# Tuning a minibinder against an anti-sigma factor antagonist

The surface this binder covers, on an anti-sigma factor antagonist from Micromonosporaceae, is a largely hydrophobic patch of helices bordered by loops bearing polar and acidic side chains. The binder, 88 residues long, lays its first and third helices across it. All structures and binding effects here are computed, and only experiments could confirm them.

Target sequence: MTQQMLTVTTRHVAARVAVLAAAGELDHDSRAVLADAAEAALHGGHDRLVIDLTELGFCDSGGLALFVDLHRRTTAGTGQVHLAGLQPPVAVVLHAANLDRILPLHPTVEEAVRAATPTG

Starting binder: MSRRRREEEEIRRVLRRFTRSFIRELRRLKSGPEDDYIDDAIEALREALENGDYEYILKVLAAYFYALQNGMDVDEGLEELMDEILNQ

The predicted pose of the binder on its target:
Amino acid sequence: MTQQMLTVTTRHVAARVAVLAAAGELDHDSRAVLADAAEAALHGGHDRLVIDLTELGFCDSGGLALFVDLHRRTTAGTGQVHLAGLQPPVAVVLHAANLDRILPLHPTVEEAVRAATPTG
Amino acid sequence: MSRRRREEEEIRRVLRRFTRSFIRELRRLKSGPEDDYIDDAIEALREALENGDYEYILKVLAAYFYALQNGMDVDEGLEELMDEILNQ
Repeated sequence: MTQQMLTVTTRHVAARVAVLAAAGELDHDSRAVLADAAEAALHGGHDRLVIDLTELGFCDSGGLALFVDLHRRTTAGTGQVHLAGLQPPVAVVLHAANLDRILPLHPTVEEAVRAATPTG
Repeated sequence: MSRRRREEEEIRRVLRRFTRSFIRELRRLKSGPEDDYIDDAIEALREALENGDYEYILKVLAAYFYALQNGMDVDEGLEELMDEILNQ
């Protein structure tokens, strides 16, 4: 089996909240793995996405474009996208693209899940 | 000192890798000859990458992602930035 540059695992942590843990490198060629996982979570009613980037070592413009697409799609309704656990190389490019102003960033997955989960 | 220099070199290495990938993405977005601003952006990015002009690269990135987050056509979003460059 050919190992992809990106692996994504999904956890459903609350009624509308899914955590998508991405490991490896996110680029134009690998982003379908994350996009498909996000699409599946959205179809399952989990429109508050936490993307766990703790194990993501690199992200290119194709990967950032996916985050923007998910942000637009979720905020067109009542959903949200949260990013958690940015490593320095990914943080550099996310800031360079001026995306830290629209994508909620959290130091940890726990904090992102808390922010994505409504009180009550 | 040498730690800070290593970190700065790592940042530049990341940005070079990112920019080369960004140029490839822009090439994929071209749909025809009317996408002149995409071509202009690609040429400017290649020149900036060669010269180490990362401040300009950041401007192009910001314009690109501004277009994406607002659902604009990328060529249209780059038009304003490219006009600024041509009128320097």

Each mutant changes one binder residue in the best design so far and is compared with that design.

## 1. F18A

Binder F18, on helix 1, packs against target C59, D60, S61, L64 and V93. In the modelling, F18A appears to compromise binding severely, and it is dropped.

Alanine touches only target F58 and D60. Binder E7 and I11 pick up target P88, but that probably cannot make up for removing a large hydrophobic ring from between the target's loop and helices.

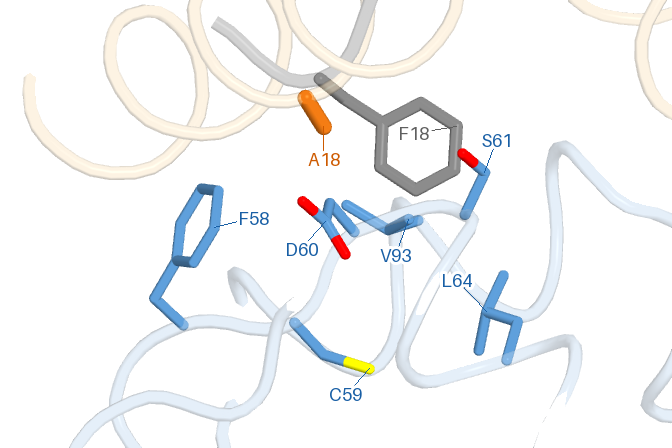
Binder F18A near target F58, C59, D60, S61, L64 and V93, with the old side chain gray, the new one orange and target residues blue. Only one of the repeated predictions is pictured each time, with dashes for its possible hydrogen bonds; a bond that most other predictions lack is treated as absent in the text.

## 2. L68Q

Binder L68, on helix 3, rests on target A65. The predicted effect of L68Q is unfavorable for binding, so leucine stays.

The glutamine mutant makes a backbone hydrogen bond with target R72 but loses the A65 contact. A nonpolar side chain likely suits the alanine's methyl group better than an amide does.

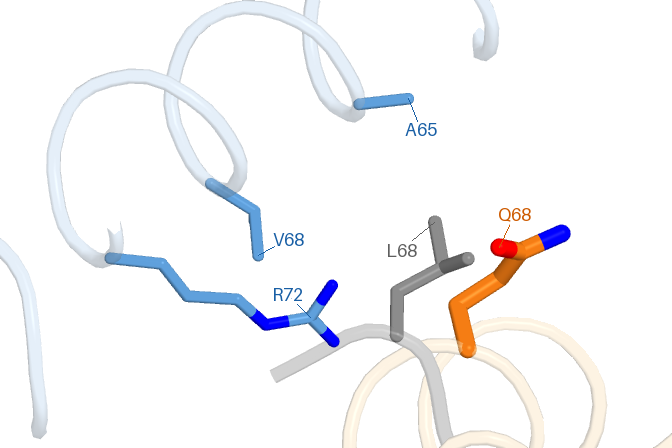
Binder L68Q beside target A65, V68 and R72.

## 3. R17F

On helix 1, binder R17 forms a salt bridge with target E25 and packs on target F58. Under R17F, computed binding is far worse, and the mutation is discarded.

Phenylalanine still meets F58 but has no charge to offer the glutamate. The lost salt bridge is the likely cost, since arginine can serve both neighbors at once.

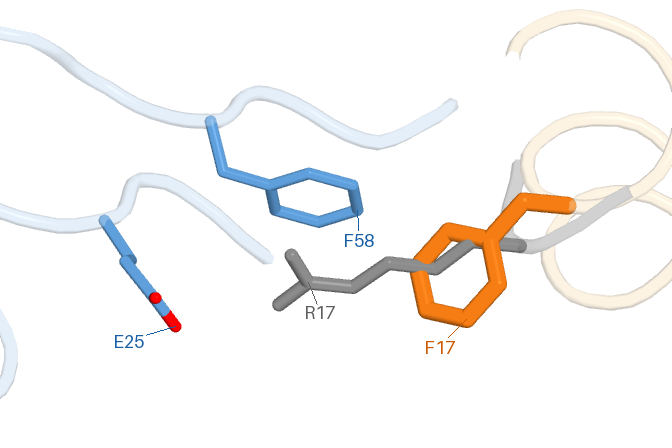
Binder R17F with target E25 and F58.

## 4. G71N

Binder G71 sits in a loop, just grazing target R72. The G71N change is predicted to be about neutral for binding and is not kept.

Asparagine does pack against R72, but a contact with a flexible arginine at the rim may be worth little.

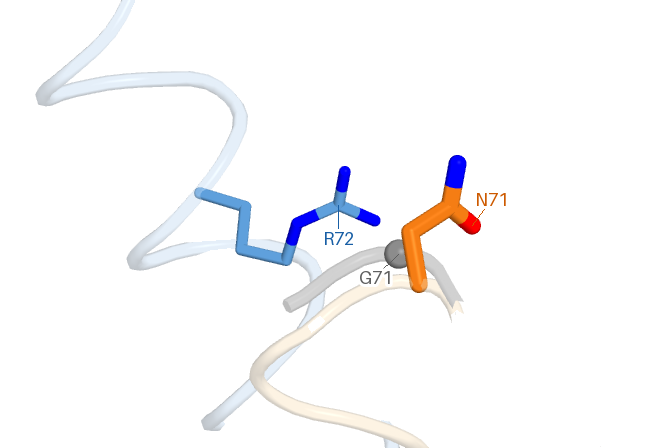
Binder G71N next to target R72.

## 5. E25N

The binder's own E25, on helix 1, hydrogen-bonds to target H28. By the calculations, E25N appears to boost binding, and this mutant becomes the best design so far.

Asparagine packs on H28 and hydrogen-bonds to target D60 and S61. Binder R28 also gains a salt bridge with target D29, while binder F65 loses touch with target V68. A short, neutral amide can both donate and accept hydrogen bonds, and probably sits more comfortably than a carboxylate near two target aspartates.

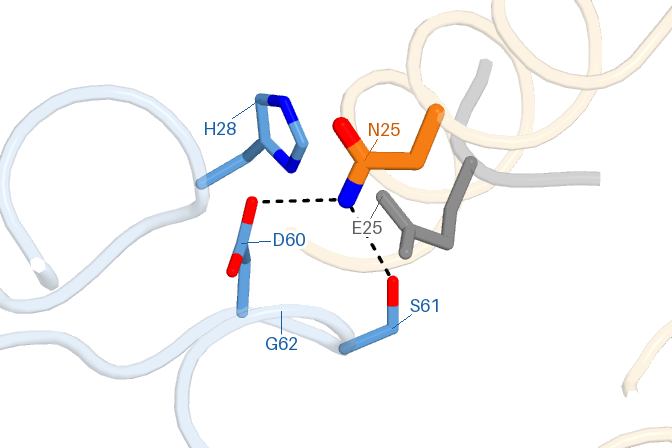
Binder E25N among target H28, D60, S61 and G62.

## 6. Q69H

Binder Q69, on helix 3, makes a backbone hydrogen bond with target R72 and packs on target I102. For Q69H, the modelled effect on binding is essentially neutral, so glutamine remains.

Histidine preserves both interactions, and elsewhere binder V14 gains target V92. A bond involving the backbone may explain why the swap matters little.

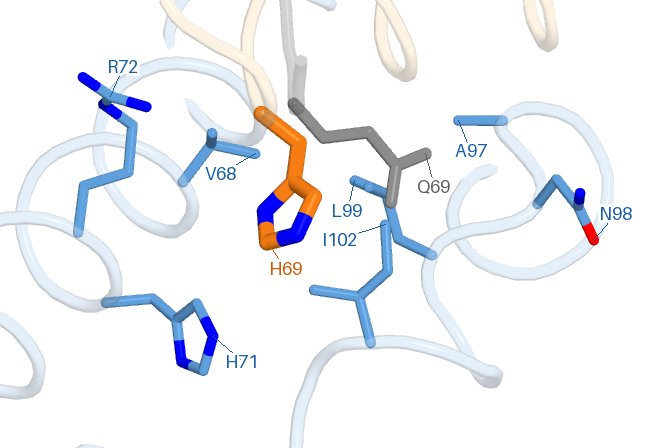
Binder Q69H with target R72, I102 and their neighbors.

## 7. F18Y

This mutation adds a hydroxyl to binder F18, the ring lying against target C59, D60, S61, L64 and V93. With F18Y, binding is predicted to be worse, and phenylalanine is retained.

Tyrosine keeps all of that packing and adds a hydrogen bond to the backbone of target S61, so the contacts alone do not explain the decline. Perhaps burying the hydroxyl costs more than its bond returns.

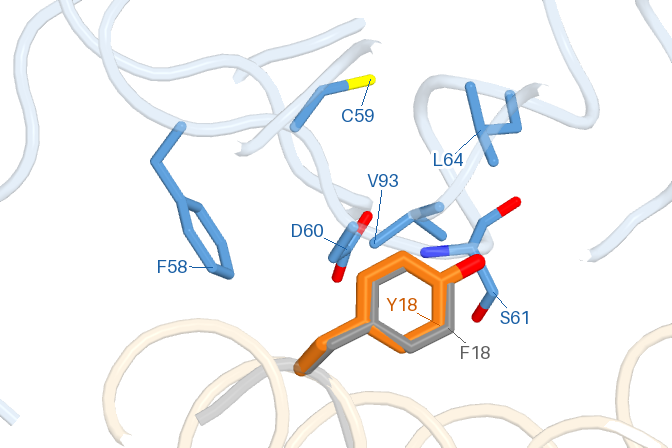
Binder F18Y against target F58, C59, D60, S61, L64 and V93.

## 8. F18L

Here leucine replaces the binder ring that spans target C59, D60, S61, L64 and V93. The F18L change hurts predicted binding and is set aside.

Leucine holds D60, S61 and L64 but misses C59 and V93. Binder S21 and N25 lose their hydrogen bonds to target D60, and binder R28 its salt bridge to target D29, while binder E10 and I11 gain target P89 and binder V14 gains target V90. This suggests that a smaller side chain lets helix 1 shift, at the expense of its polar contacts.

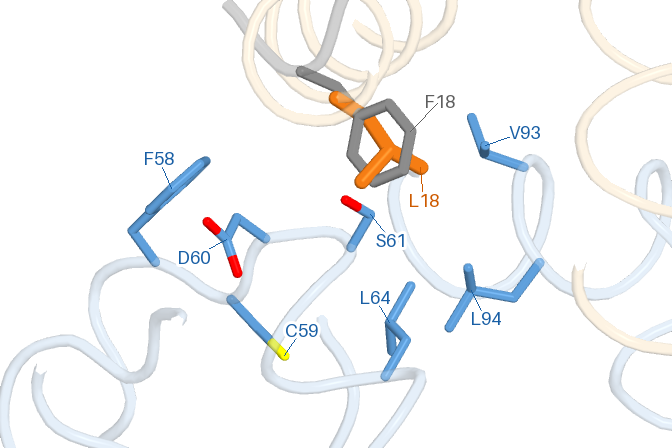
Binder F18L near target C59, D60, S61, L64 and V93.

## 9. L61I

Binder L61, on helix 3, only brushes target A96 and A97. In the models, L61I appears to strengthen binding, and it joins E25N in the best design so far.

Isoleucine packs against both alanines. Binder V14 also gains target V92, and binder F18 gives up target C59. Isoleucine branches closer to the backbone than leucine, which plausibly puts its bulk where these small residues leave room.

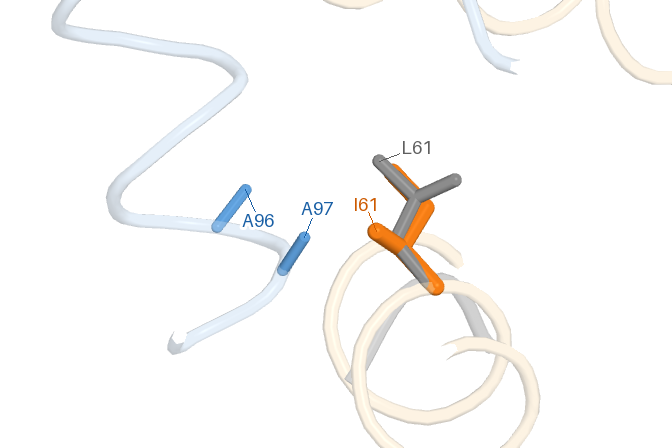
Binder L61I facing target A96 and A97.

## 10. V14I

Binder V14, on helix 1, now packs on target P89 and V92. The computed effect of V14I is close to neutral for binding, and valine stays.

Isoleucine touches the same pair, so its extra carbon apparently finds nothing more to fill.

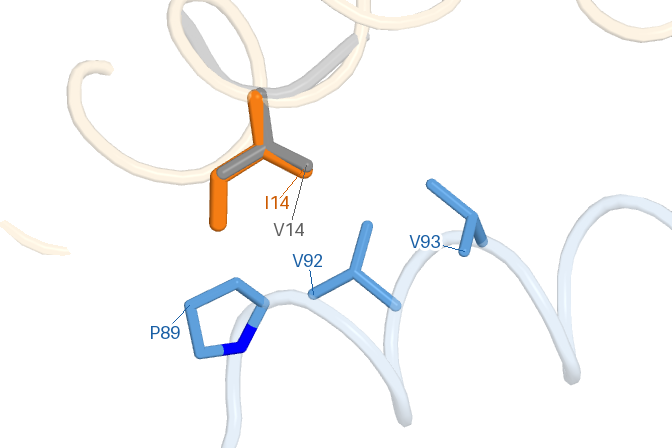
Binder V14I beside target P89, V92 and V93.

## 11. N70E

Binder N70, at the end of helix 3, makes only glancing contact with target R72. Under N70E, predicted binding is practically unaffected, and the mutation is not adopted.

Glutamate could in principle pair with arginine, but it too hardly reaches R72, and no salt bridge forms.

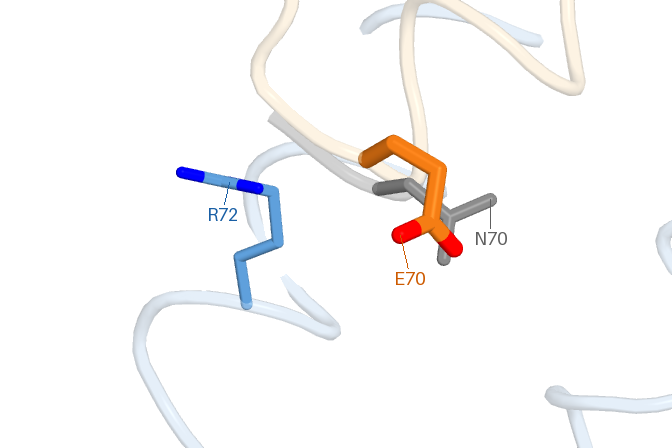
Binder N70E near target R72.

## 12. V14P

Proline now takes the place of binder V14, the valine resting on target P89 and V92. The V14P change is roughly neutral for modelled binding and is not carried forward.

Proline keeps both contacts, suggesting that a modest nonpolar side chain is enough. It usually strains a helix, though no clear penalty shows here.

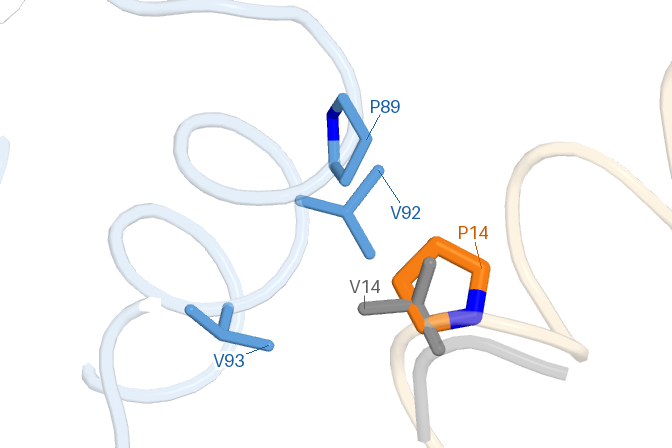
Binder V14P with target P89, V92 and V93.

## 13. L58Y

Binder L58, on helix 3, packs on target A96. Going by the prediction, L58Y appears to be neutral, so leucine is kept.

Tyrosine also touches only A96. Either side chain can presumably cover one alanine, leaving the larger ring nothing to add.

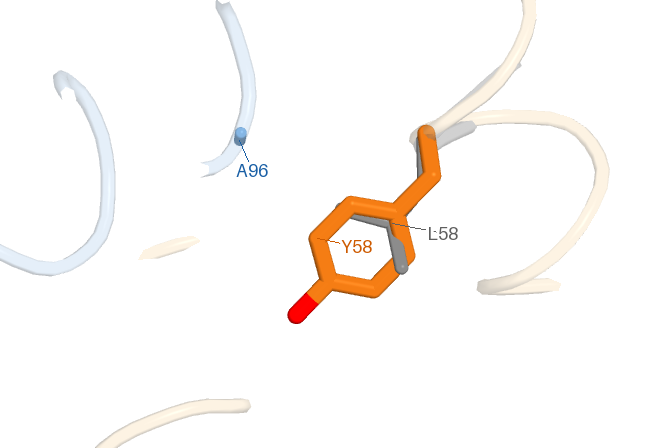
Binder L58Y against target A96.

## 14. N70A

This mutation trims binder N70, which lies at the fringe of target R72. N70A is computed to have little effect on binding, and asparagine remains.

Alanine skims R72 just as lightly. With amide, acid and methyl all faring alike, this side chain probably contributes little to the interface.

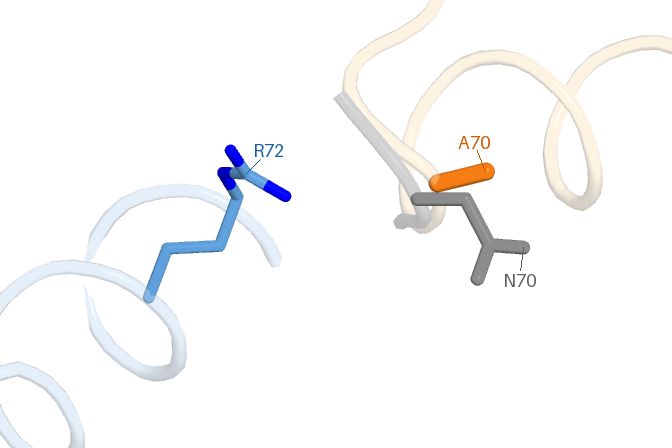
Binder N70A near target R72.

## 15. Q88S

Binder Q88, the C-terminal residue, has no stable contact with the target. With Q88S, expected binding is about the same, and the mutation is left out.

Serine makes no lasting contact either, as one might expect of a chain end away from the interface.

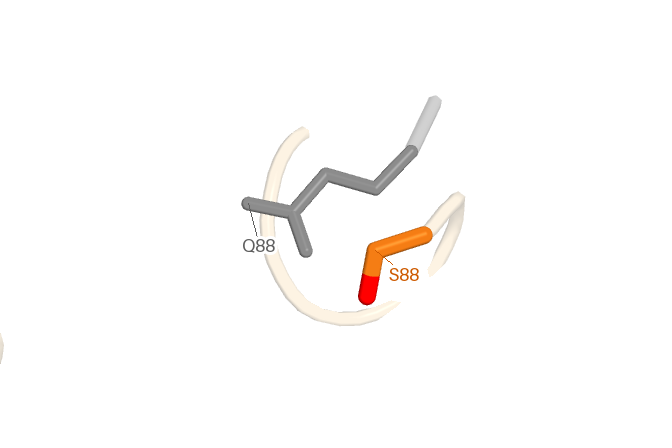
Binder Q88S, with no target residue close enough to draw.

## 16. F18H

In the best design so far, binder F18 packs on target D60, S61, L64 and V93. The F18H change is predicted to hurt binding badly and is rejected.

Histidine keeps D60, S61 and V93 but loses L64. Binder V14 and L15 also come off target V92, and binder N25 off target H28. A smaller, polar ring probably fills this site poorly. Taken with alanine, tyrosine and leucine, it suggests that both size and a wholly nonpolar side chain matter.

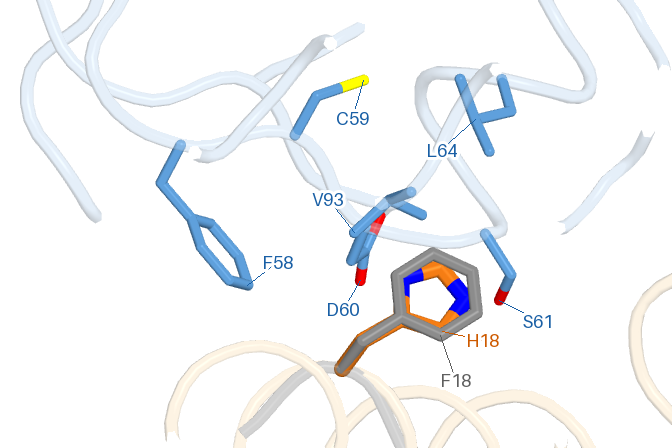
Binder F18H among target F58, C59, D60, S61, L64 and V93.

## The resulting design

The best design overall carries E25N and L61I. It is predicted to bind far better than the starting design, and its interface is modelled with confidence.

Final binder: MSRRRREEEEIRRVLRRFTRSFIRNLRRLKSGPEDDYIDDAIEALREALENGDYEYILKVIAAYFYALQNGMDVDEGLEELMDEILNQ

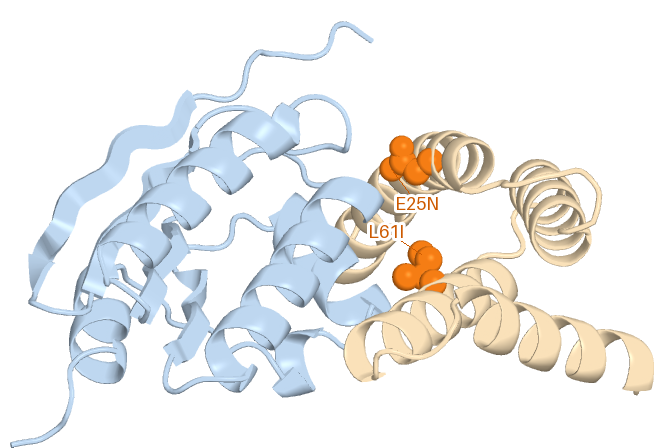
The final complex, with the target pale blue, the binder pale orange and the side chains of mutations E25N and L61I as orange spheres.

## What this target wants from a binder

The predictions favor a nonpolar core built around phenylalanine at binder position 18, against target D60, S61, L64 and V93. On helix 3, they favor isoleucine over leucine at 61, facing target A96 and A97, and leucine over glutamine at 68, on target A65. Binder F65 also packs broadly, across target S61, L64, A65, A97 and L99, but it was never varied.

Along the target's polar loops, the models favor arginine at binder 17 to pair with target E25, and asparagine at binder 25 to hydrogen-bond with target D60 and S61. Binder S21 and R28, both untested, extend that network to target D60 and D29. Binder positions 14, 58, 69, 70, 71 and 88 accept the substitutions tried with little predicted gain or loss.

The predictions argue against shrinking or adding polarity to binder F18, giving up the salt bridge at 17, putting a polar amide at 68, or leaving a glutamate at 25 near the target's aspartates.